The binder covers a broad face of a macro domain-containing protein from Actinomycetes, lying along several of the target's strands and reaching the loops and helices beside them. It is a minibinder of 66 residues.

Target sequence: MALQGTPEPTGTAKITRGYHLPAPFVLHTVGPIVRGDLVPAHGTALADSYRACLDLAAEVPAIRTVAFCGISTGIFGFPKRPAARIAADTVRDWLAARPGRFDRVVFVAYQAEDEAFYRESL

Starting binder: QDYDSPAALIEAAARGELRAVRLDSDGRVETFPNSRDAFRDPDDDDPESRFRGKAFVLPLSASSSQ

Folding the sequences together gives this model.
């Protein structure tokens, strides 16, 4: 049952505790939906989602590692190669602006292709 | 792409069932064929180390990772 639209605007994030997950914190975000051609606004919205997650995580002093699964690269339709480049560029720029805030950022890759796109982008 | 849920994907990553690429604070990039190794927690021996916590990003759409 597809009941409602997103509870949060695209490019925003919420944080909750991950009581039964391997990590104590879970960030929830909404990425853009790409239905046709990829346009610059889709890239901007995707970068906003990554930035919102990092900004929110940075508000919690205990968080030193942030892990991302691909945002919008499944049924939301964002092509994987440009999505990985935007993720890498956004995270690198964010980290450079806030040196030492996080120990590491992890990009989770489901397939070898996903891994390769992150590698070439970072 | 057979994703059960975003939470299941995060759990699989933590168990080492997936791959990872890690960017360290000094700019180093490492590839991990076992995603669990990317999450090695340097504070495992420090019971007060909430400061070494991890956050996982869970896309609101369960289907975004499908």
């Amino acid at each position: 049952m597809a009941l409602q639209g997103t509870p949060e605007p695209t490019g925003t994030a919420k944080i909750t505790r991950g009581y039964h997950l391997p990590a104590p914190f879970v960030l929830h975000t909404v990425g853009p939906i790409v239905r046709g051609d990829l346009v610059p606004a889709h890239g901007t919205a995707l970068a906003d989602s990554y930035r919102a997650c990092l900004d929110l995580a940075a508000e919690v002093p205990a968080i030193r590692t942030v892990a991302f699964c691909g945002i919008s690269t499944g049924i939301f339709g964002f092509p994987k190669r440009p999505a990985a480049r935007i993720a890498a560029d956004t995270v690198r720029d964010w980290l450079a602006a806030r040196p030492g805030r996080f120990d590491r950022v992890v990009f989770v890759a489901y397939q070898a292709e996903d891994e390769a796109f992150y590698r070439e982008s970072l | 792409q057979d994703y059960d849920s975003p939470a299941a994907l995060i759990e699989a990553a933590a168990r080492g069932e997936l791959r990872a690429v890690r960017l360290d604070s000094d700019g180093r990039v490492e590839t991990f064929p076992n995603s669990r190794d990317a999450f090695r927690d340097p504070d495992d021996d420090d019971p007060e180390s909430r400061f070494r916590g991890k956050a996982f990003v869970l896309p609101l759409s369960a289907s975004s990772s499908q």

All structures here are computer models, and whether binding rises or falls is calculated, with no measurement to confirm it. Substitutions are always in the binder, and the residues they touch are the target's. Each mutant is built on the running best and replaces it only by coming out ahead in the prediction.

Problem: What do R50L and P59F do? Binder Arg50, in the second helix, has no lasting target contact, while Pro59, in the third strand, grazes Thr29 and Gly70.

Solution: Predicted binding is about the same. Leu50 also stays clear of the target, and Phe59 rests against Cys69 and Ile71. There seems to be room for a ring here, without evident benefit.

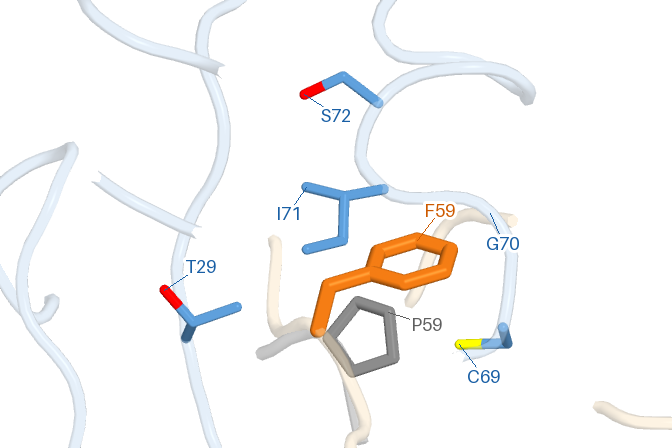
P59F near target Cys69 and Ile71, with the old side chain gray, the new one orange and target residues blue. Here and below, any dashes link polar atoms that lie close in one sampled model; only those that persist from model to model count as bonds in the text.

Problem: How do A20G and F56E fare? Binder Ala20, in the first strand, brushes Val106 through Ala109. Phe56, in the third, lies against Ala23 and Ala67 and forms backbone hydrogen bonds with Phe25 and Leu27.

Solution: The mutant is predicted to bind more weakly. Gly20 only skims Val106 and Phe107, and Glu56 loses both the packing and the backbone bonds. A charge probably suits this nonpolar spot poorly, though glycine may also loosen the first strand.

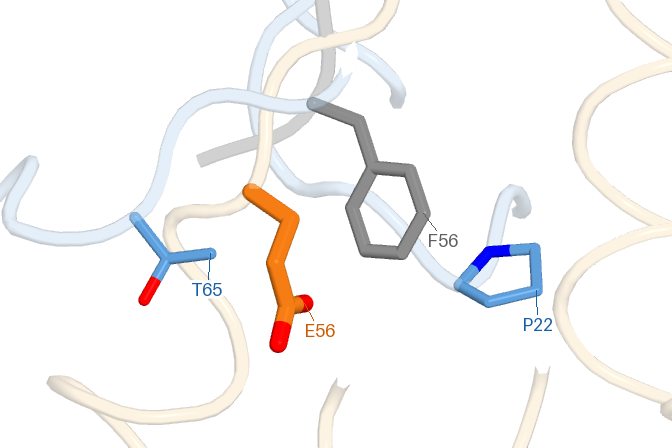
F56E with target Pro22 and Thr65, the old binder overlaid on the new pose.

Problem: Binder Phe39 sits in a loop and leans on Ala67 and Val106. What follows from F39K?

Solution: This substitution is expected to reduce affinity. Lys39 makes no persistent contact, and neighboring binder Ala38 loses Val106. The ring likely covers a hydrophobic patch that a flexible, charged side chain cannot.

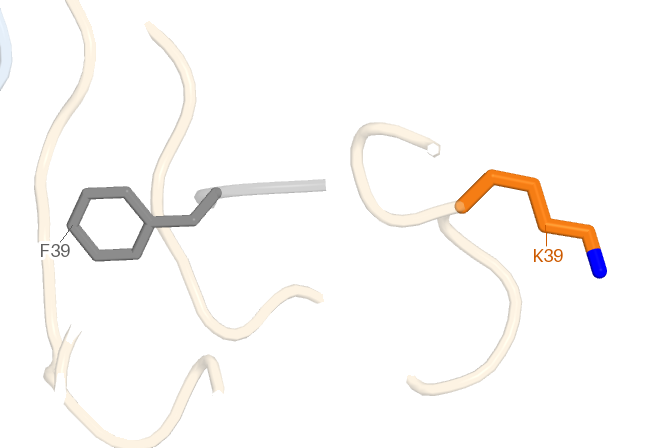
F39K, the old binder overlaid on the new pose, with no target residue near enough to draw.

Problem: Binder Gly53, just before the third strand, makes backbone hydrogen bonds with Arg64 and Thr65. What does G53D change?

Solution: The prediction hardly moves. Asp53 keeps those bonds and packs against Arg64, but lies near the similarly charged target Asp103, while binder Lys54 now sits near target Arg104. These repulsions may offset the added contact.

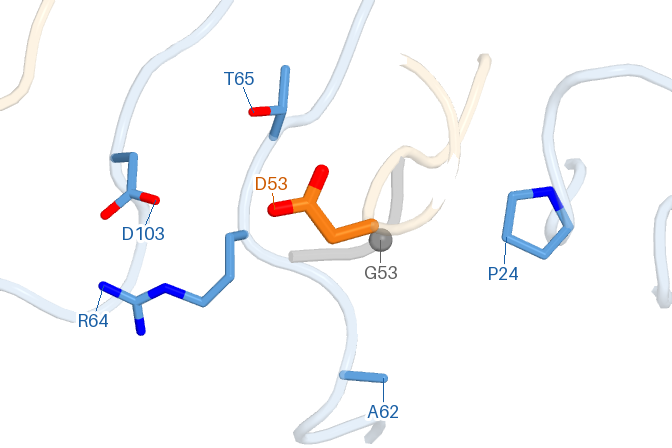
G53D beside target Arg64, Thr65 and Asp103.

Problem: Binder Ser64, in the C-terminal tail, just grazes Ile75. What is the effect of S64D?

Solution: The mutant is predicted to bind more tightly and becomes the running best. Asp64 lightly touches Thr73, Gly74 and Ile75. Carboxylates can accept hydrogen bonds from the backbone of such glycine-containing loops, but these faint contacts do not establish the reason.

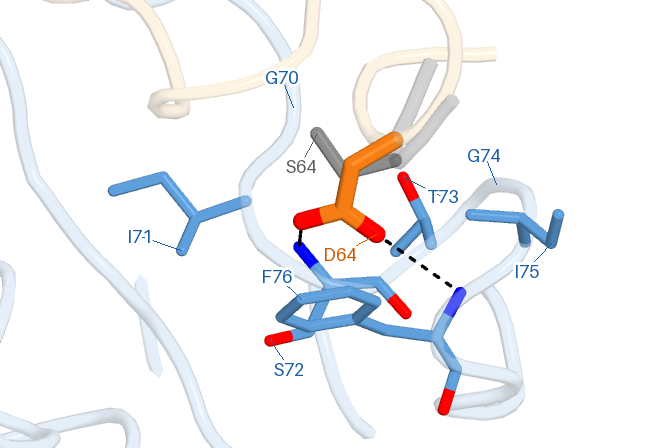
S64D beside the target loop from Gly70 to Phe76.

Problem: What happens with P6A and G53N? Binder Pro6, in the first helix, rests on His28, and Gly53 bonds to the backbone of Arg64 and Thr65.

Solution: No clear change in affinity is predicted. Ala6 only brushes Tyr19 and His28, while Asn53 retains the backbone bonds and adds packing on Arg64. A small loss and a small gain may cancel, or neither may matter.

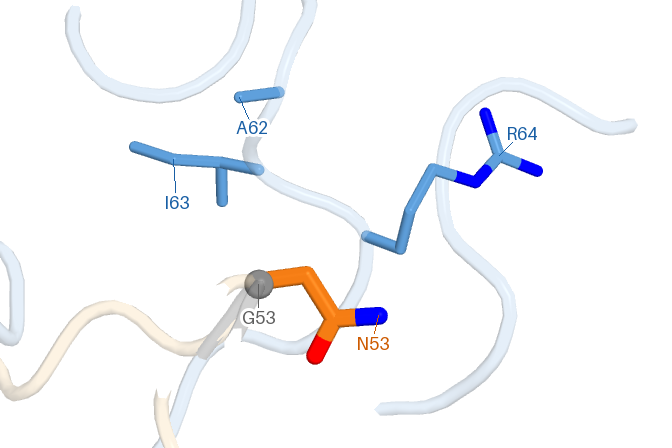
G53N with target Ala62, Ile63 and Arg64.

Problem: How do E11D and A55L compare with the running best? Binder Glu11, in the first helix, hydrogen-bonds to Tyr19 and His20. Ala55, in the third strand, touches Ile63 and pairs with the backbone of Thr65 and Ala67.

Solution: The two designs come out level in the prediction. The shorter Asp11 holds His20 but loses Tyr19. Leu55 keeps the pairing and additionally reaches Phe25, Val26, Leu27 and Ala57, so this hydrophobic pocket apparently accepts a larger group.

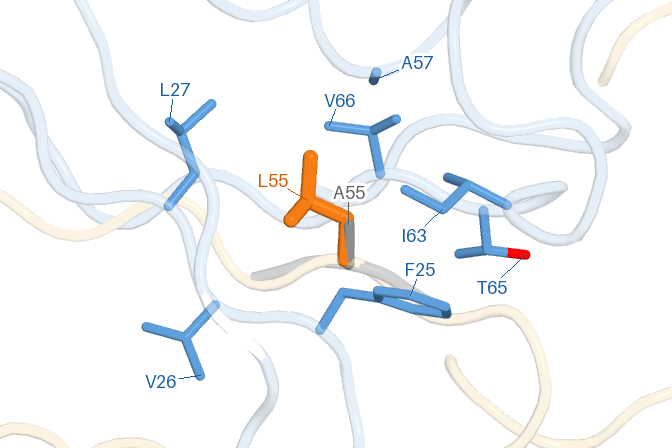
A55L among target Phe25, Leu27, Ala57 and Ile63.

Problem: What do G53D and K54V do together? Binder Gly53 has its backbone bonds to Arg64 and Thr65. Lys54, opening the third strand, packs against Thr65 and bonds to the backbone of Phe25.

Solution: The pair is expected to enhance affinity and joins S64D in the running best. Asp53 packs against Arg64 and forms a salt bridge with Arg104, although still near Asp103. Val54 keeps Thr65 but drops the Phe25 bond. G53D alone made little difference on the starting design, so removing the lysine may free Arg104 to meet the aspartate. Valine also favors strands, but K54V is untested alone.

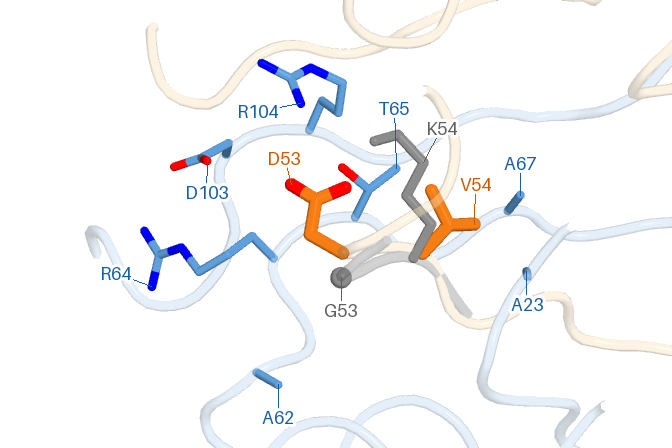
G53D and K54V near target Arg64, Thr65, Asp103 and Arg104.

Problem: What comes of F56Y and L58K in the third strand? Binder Phe56 contacts Ala23 and Ala67, and Leu58 lies on Cys69 while pairing with the backbone of Leu27 and Thr29.

Solution: This mutant comes out behind in the prediction. The backbone bonds survive, but Tyr56 loses Ala23 and Lys58 loses Cys69. Both add polarity against a largely nonpolar surface, and either could be responsible.

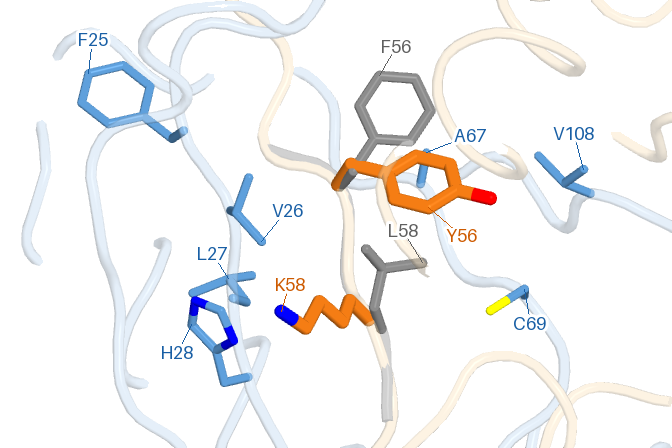
F56Y and L58K with target Phe25, Leu27, Ala67 and Cys69.

Problem: Binder Phe51, in the second helix, covers Pro22 and Ala23, and Phe56 touches Ala23 and Ala67. How do F51K and F56L fare?

Solution: Weaker binding is predicted. Lys51 merely grazes Pro22 and Pro24, and Leu56 keeps Ala67 and its backbone bonds but loses Ala23. Removing both rings probably uncovers this patch, though their separate shares are unknown.

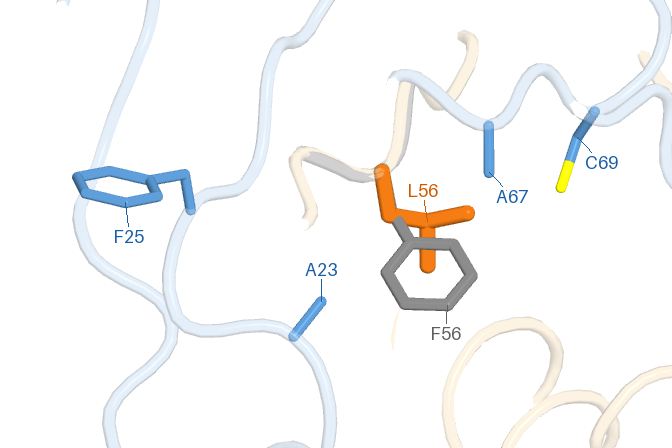
F56L with target Ala23, Phe25, Ala67 and Cys69.

Problem: Binder Leu60, just past the third strand, contacts Glu8, His28 and Val30 and bonds to the backbone of Thr29. What does L60P do?

Solution: Expected affinity is roughly unchanged. Pro60, which has no amide hydrogen to donate, gives up those contacts and settles against Phe76. This end of the strand seems adaptable.

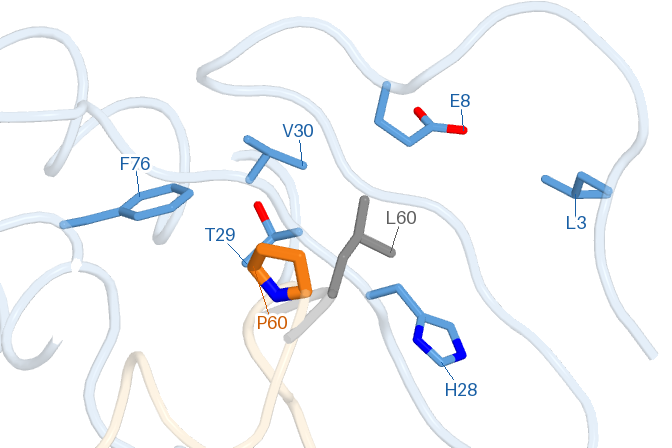
L60P with target His28, Thr29, Val30 and Phe76.

Problem: What is the result of S25N with A55L? Binder Ser25, in a loop, touches Asp103 and bonds to its backbone, while Ala55 packs against Leu27 and Ile63.

Solution: The mutant is predicted to bind about as well as the running best. Asn25 preserves the serine's contacts, and Leu55 again extends to Phe25, Val26 and Ala57. Filling this pocket further appears tolerated but unrewarded.

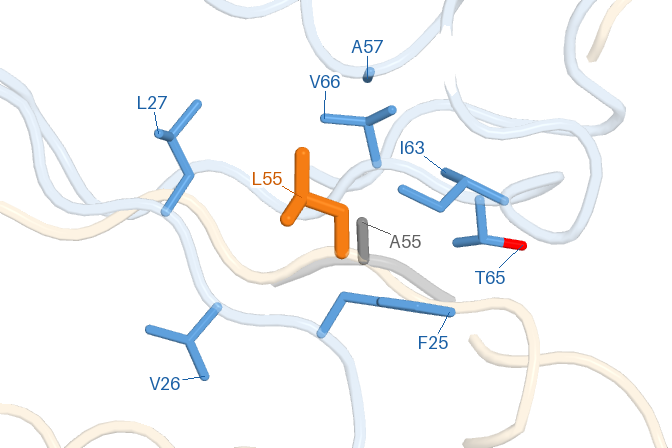
A55L with target Phe25, Val26, Leu27 and Ile63.

Problem: What about R22N and A55D? Binder Arg22, in the first strand, lies against Val106 and the similarly charged Arg104. Ala55 faces Leu27 and Ile63.

Solution: The mutant is predicted to bind far more weakly. Asn22 retains only Val106. Asp55 hydrogen-bonds to the backbone of Phe25 and packs against Phe25 and Ile63, but loses Leu27. Burying a charge in this hydrophobic pocket is a likely cost, though R22N may contribute.

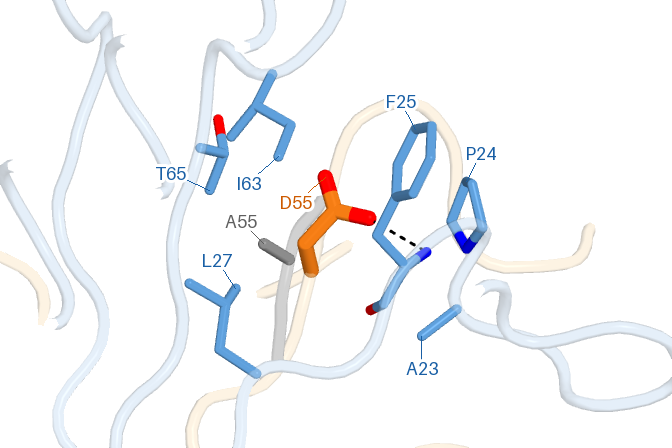
A55D among target Phe25, Leu27 and Ile63.

Problem: Binder Leu58 rests on Cys69, and Ser63, in the tail, touches Ile75 and bonds to its backbone. How do L58S and S63A affect binding?

Solution: The prediction shows little difference. Both positions lose their packing yet keep their backbone hydrogen bonds, suggesting that these side chains contribute little.

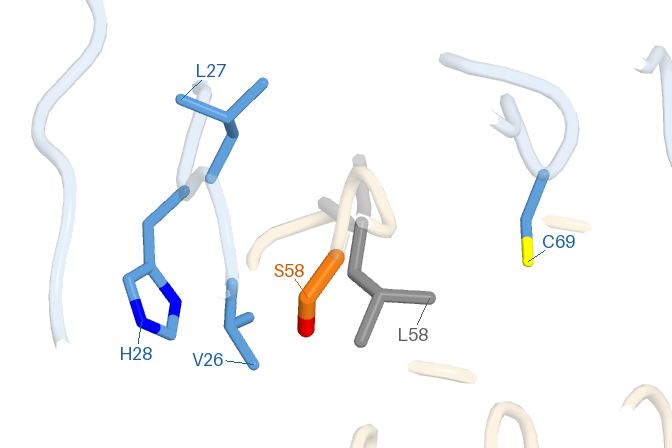
L58S with target Leu27, His28 and Cys69.

Problem: What do A20L and T31N bring? Binder Ala20 skims Val106 through Ala109, and Thr31, in the second strand, meets Glu115 and Arg119 on a target helix.

Solution: The mutant comes out about even in the prediction. Leu20 packs against Val106 and Val108, while Asn31 has no lasting contact. Added hydrophobic packing may balance the loss at the helix.

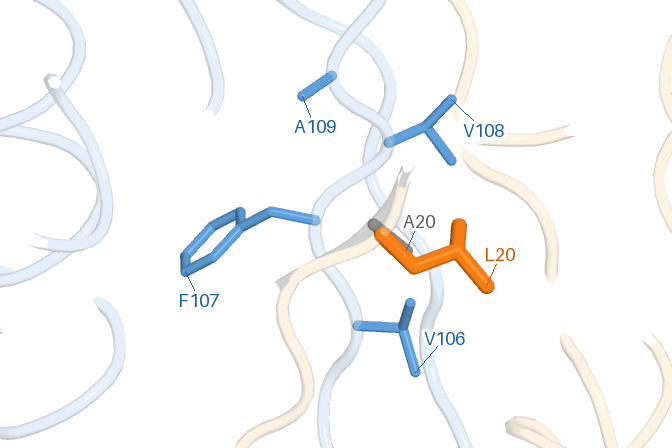
A20L over target Val106 through Ala109.

Problem: Binder Ser61, in the tail, has no consistent target contact in the running best. What does S61G do?

Solution: Predicted affinity stays much the same. Gly61 likewise makes no steady contact, so there is probably little here to lose.

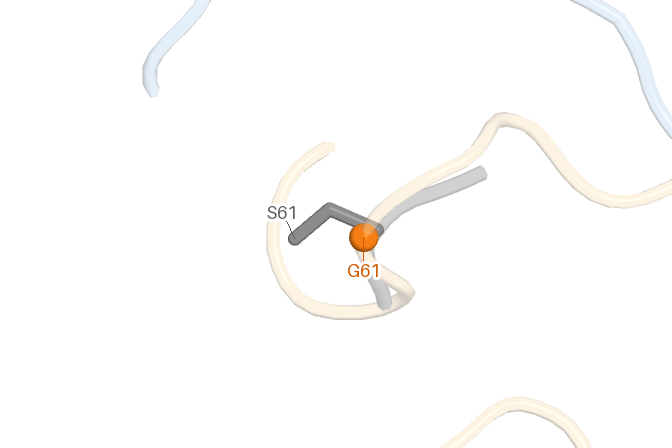
S61G, with no target residue near enough to draw.

Problem: Binder Pro59 lightly touches Thr29 and Gly70. What is the effect of P59A?

Solution: Binding is expected to be similar. Ala59 meets Ile71, while binder Asp64 loses contacts it has in the running best with Ser72 and Phe76. Since the mutant carrying phenylalanine here was also level, proline's rigidity seems dispensable.

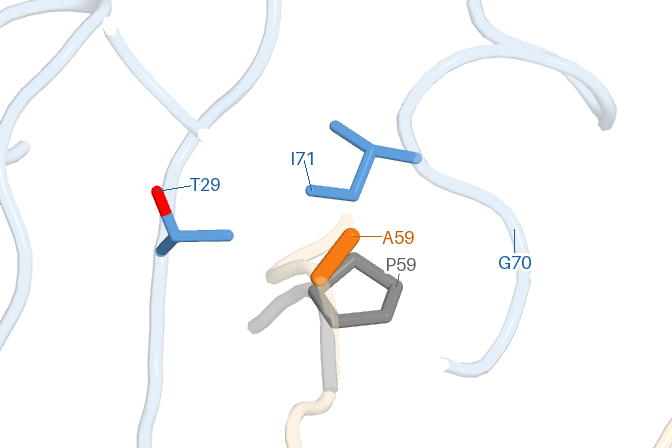
P59A with target Thr29, Gly70 and Ile71.

Problem: How do R22Q and L23D in the first strand fare? Binder Arg22 lies against Arg104 and Val106, and Leu23 packs against Leu95 while bonding to the backbone of Val105.

Solution: These substitutions are expected to reduce affinity sharply. Gln22 keeps only Arg104. Asp23 holds the backbone bond, forms a salt bridge with Arg92 and touches Leu122, but leaves Leu95. The bridge may not repay placing a charge among nonpolar residues. However, both mutants lacking Arg22 fall far behind, so its loss could matter too.

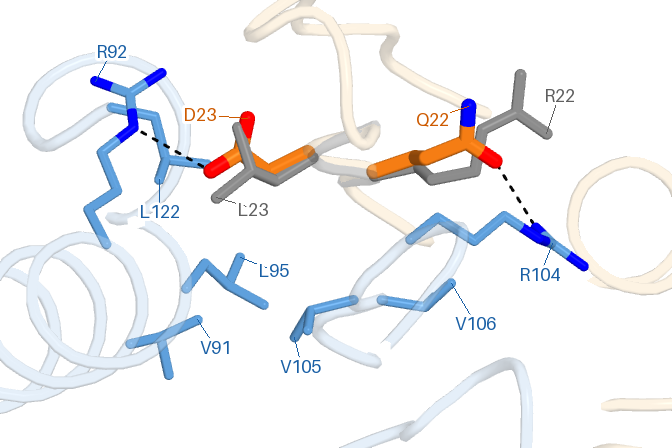
L23D and R22Q near target Arg92, Leu95, Arg104 and Val106.

Problem: What follows from L58V and S65R? Binder Leu58 touches Cys69 and pairs with Leu27 and Thr29. Ser65, in the tail, bonds to the backbone of Gly70 and contacts Tyr110.

Solution: Neither a clear gain nor a clear loss is predicted. Val58 shifts to Val26 and keeps only the Leu27 backbone bond, while Arg65 just brushes Ile75 and Phe76. These positions appear forgiving of some rearrangement.

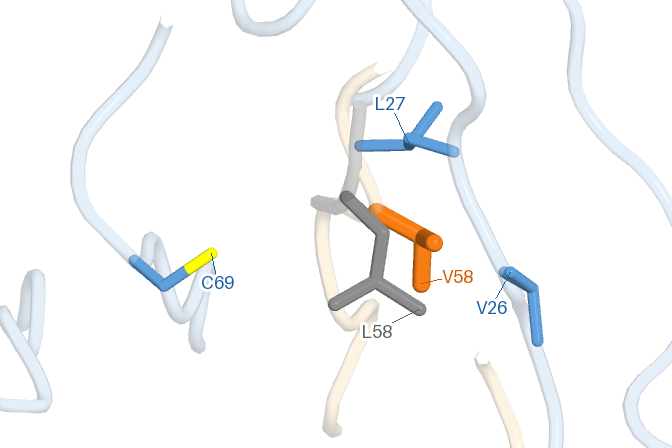
L58V with target Val26, Leu27 and Cys69.

The best design overall carries G53D, K54V and S64D. It is predicted to bind more tightly than the start, and its interface is modelled with confidence.

Final binder: QDYDSPAALIEAAARGELRAVRLDSDGRVETFPNSRDAFRDPDDDDPESRFRDVAFVLPLSASDSQ

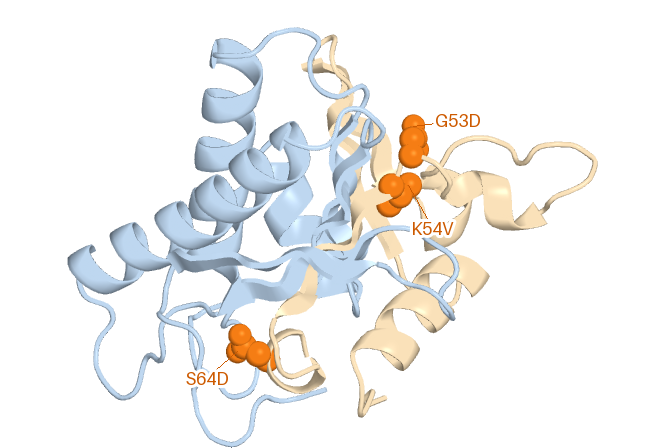
The final complex, with the target pale blue, the binder pale orange and the side chains changed from the start as orange spheres.

The predictions favor a binder that pairs its backbone with the target's strands: positions 19 to 23 along target Val105 to Ala109, and positions 53 to 60 with target Phe25 to Thr29 and Arg64 to Cys69. Nonpolar side chains support this pairing. Binder Phe39, over target Ala67 and Val106, has the clearest evidence. Paired substitutions also argue for keeping binder Phe56, Phe51, Leu23 and Arg22, with alanine or leucine at 55.

At the edges, the predictions favor binder Asp64 beside the target loop from Ser72 to Phe76, and Asp53 together with Val54 near target Arg64 and Arg104. Binder positions 59 to 61 tolerate change, and extra bulk at 20, 55 or 59 brings no evident gain. The main thing to avoid is a charge at binder positions 23, 39, 55 or 56, where even a new salt bridge or hydrogen bond can accompany weaker predicted binding.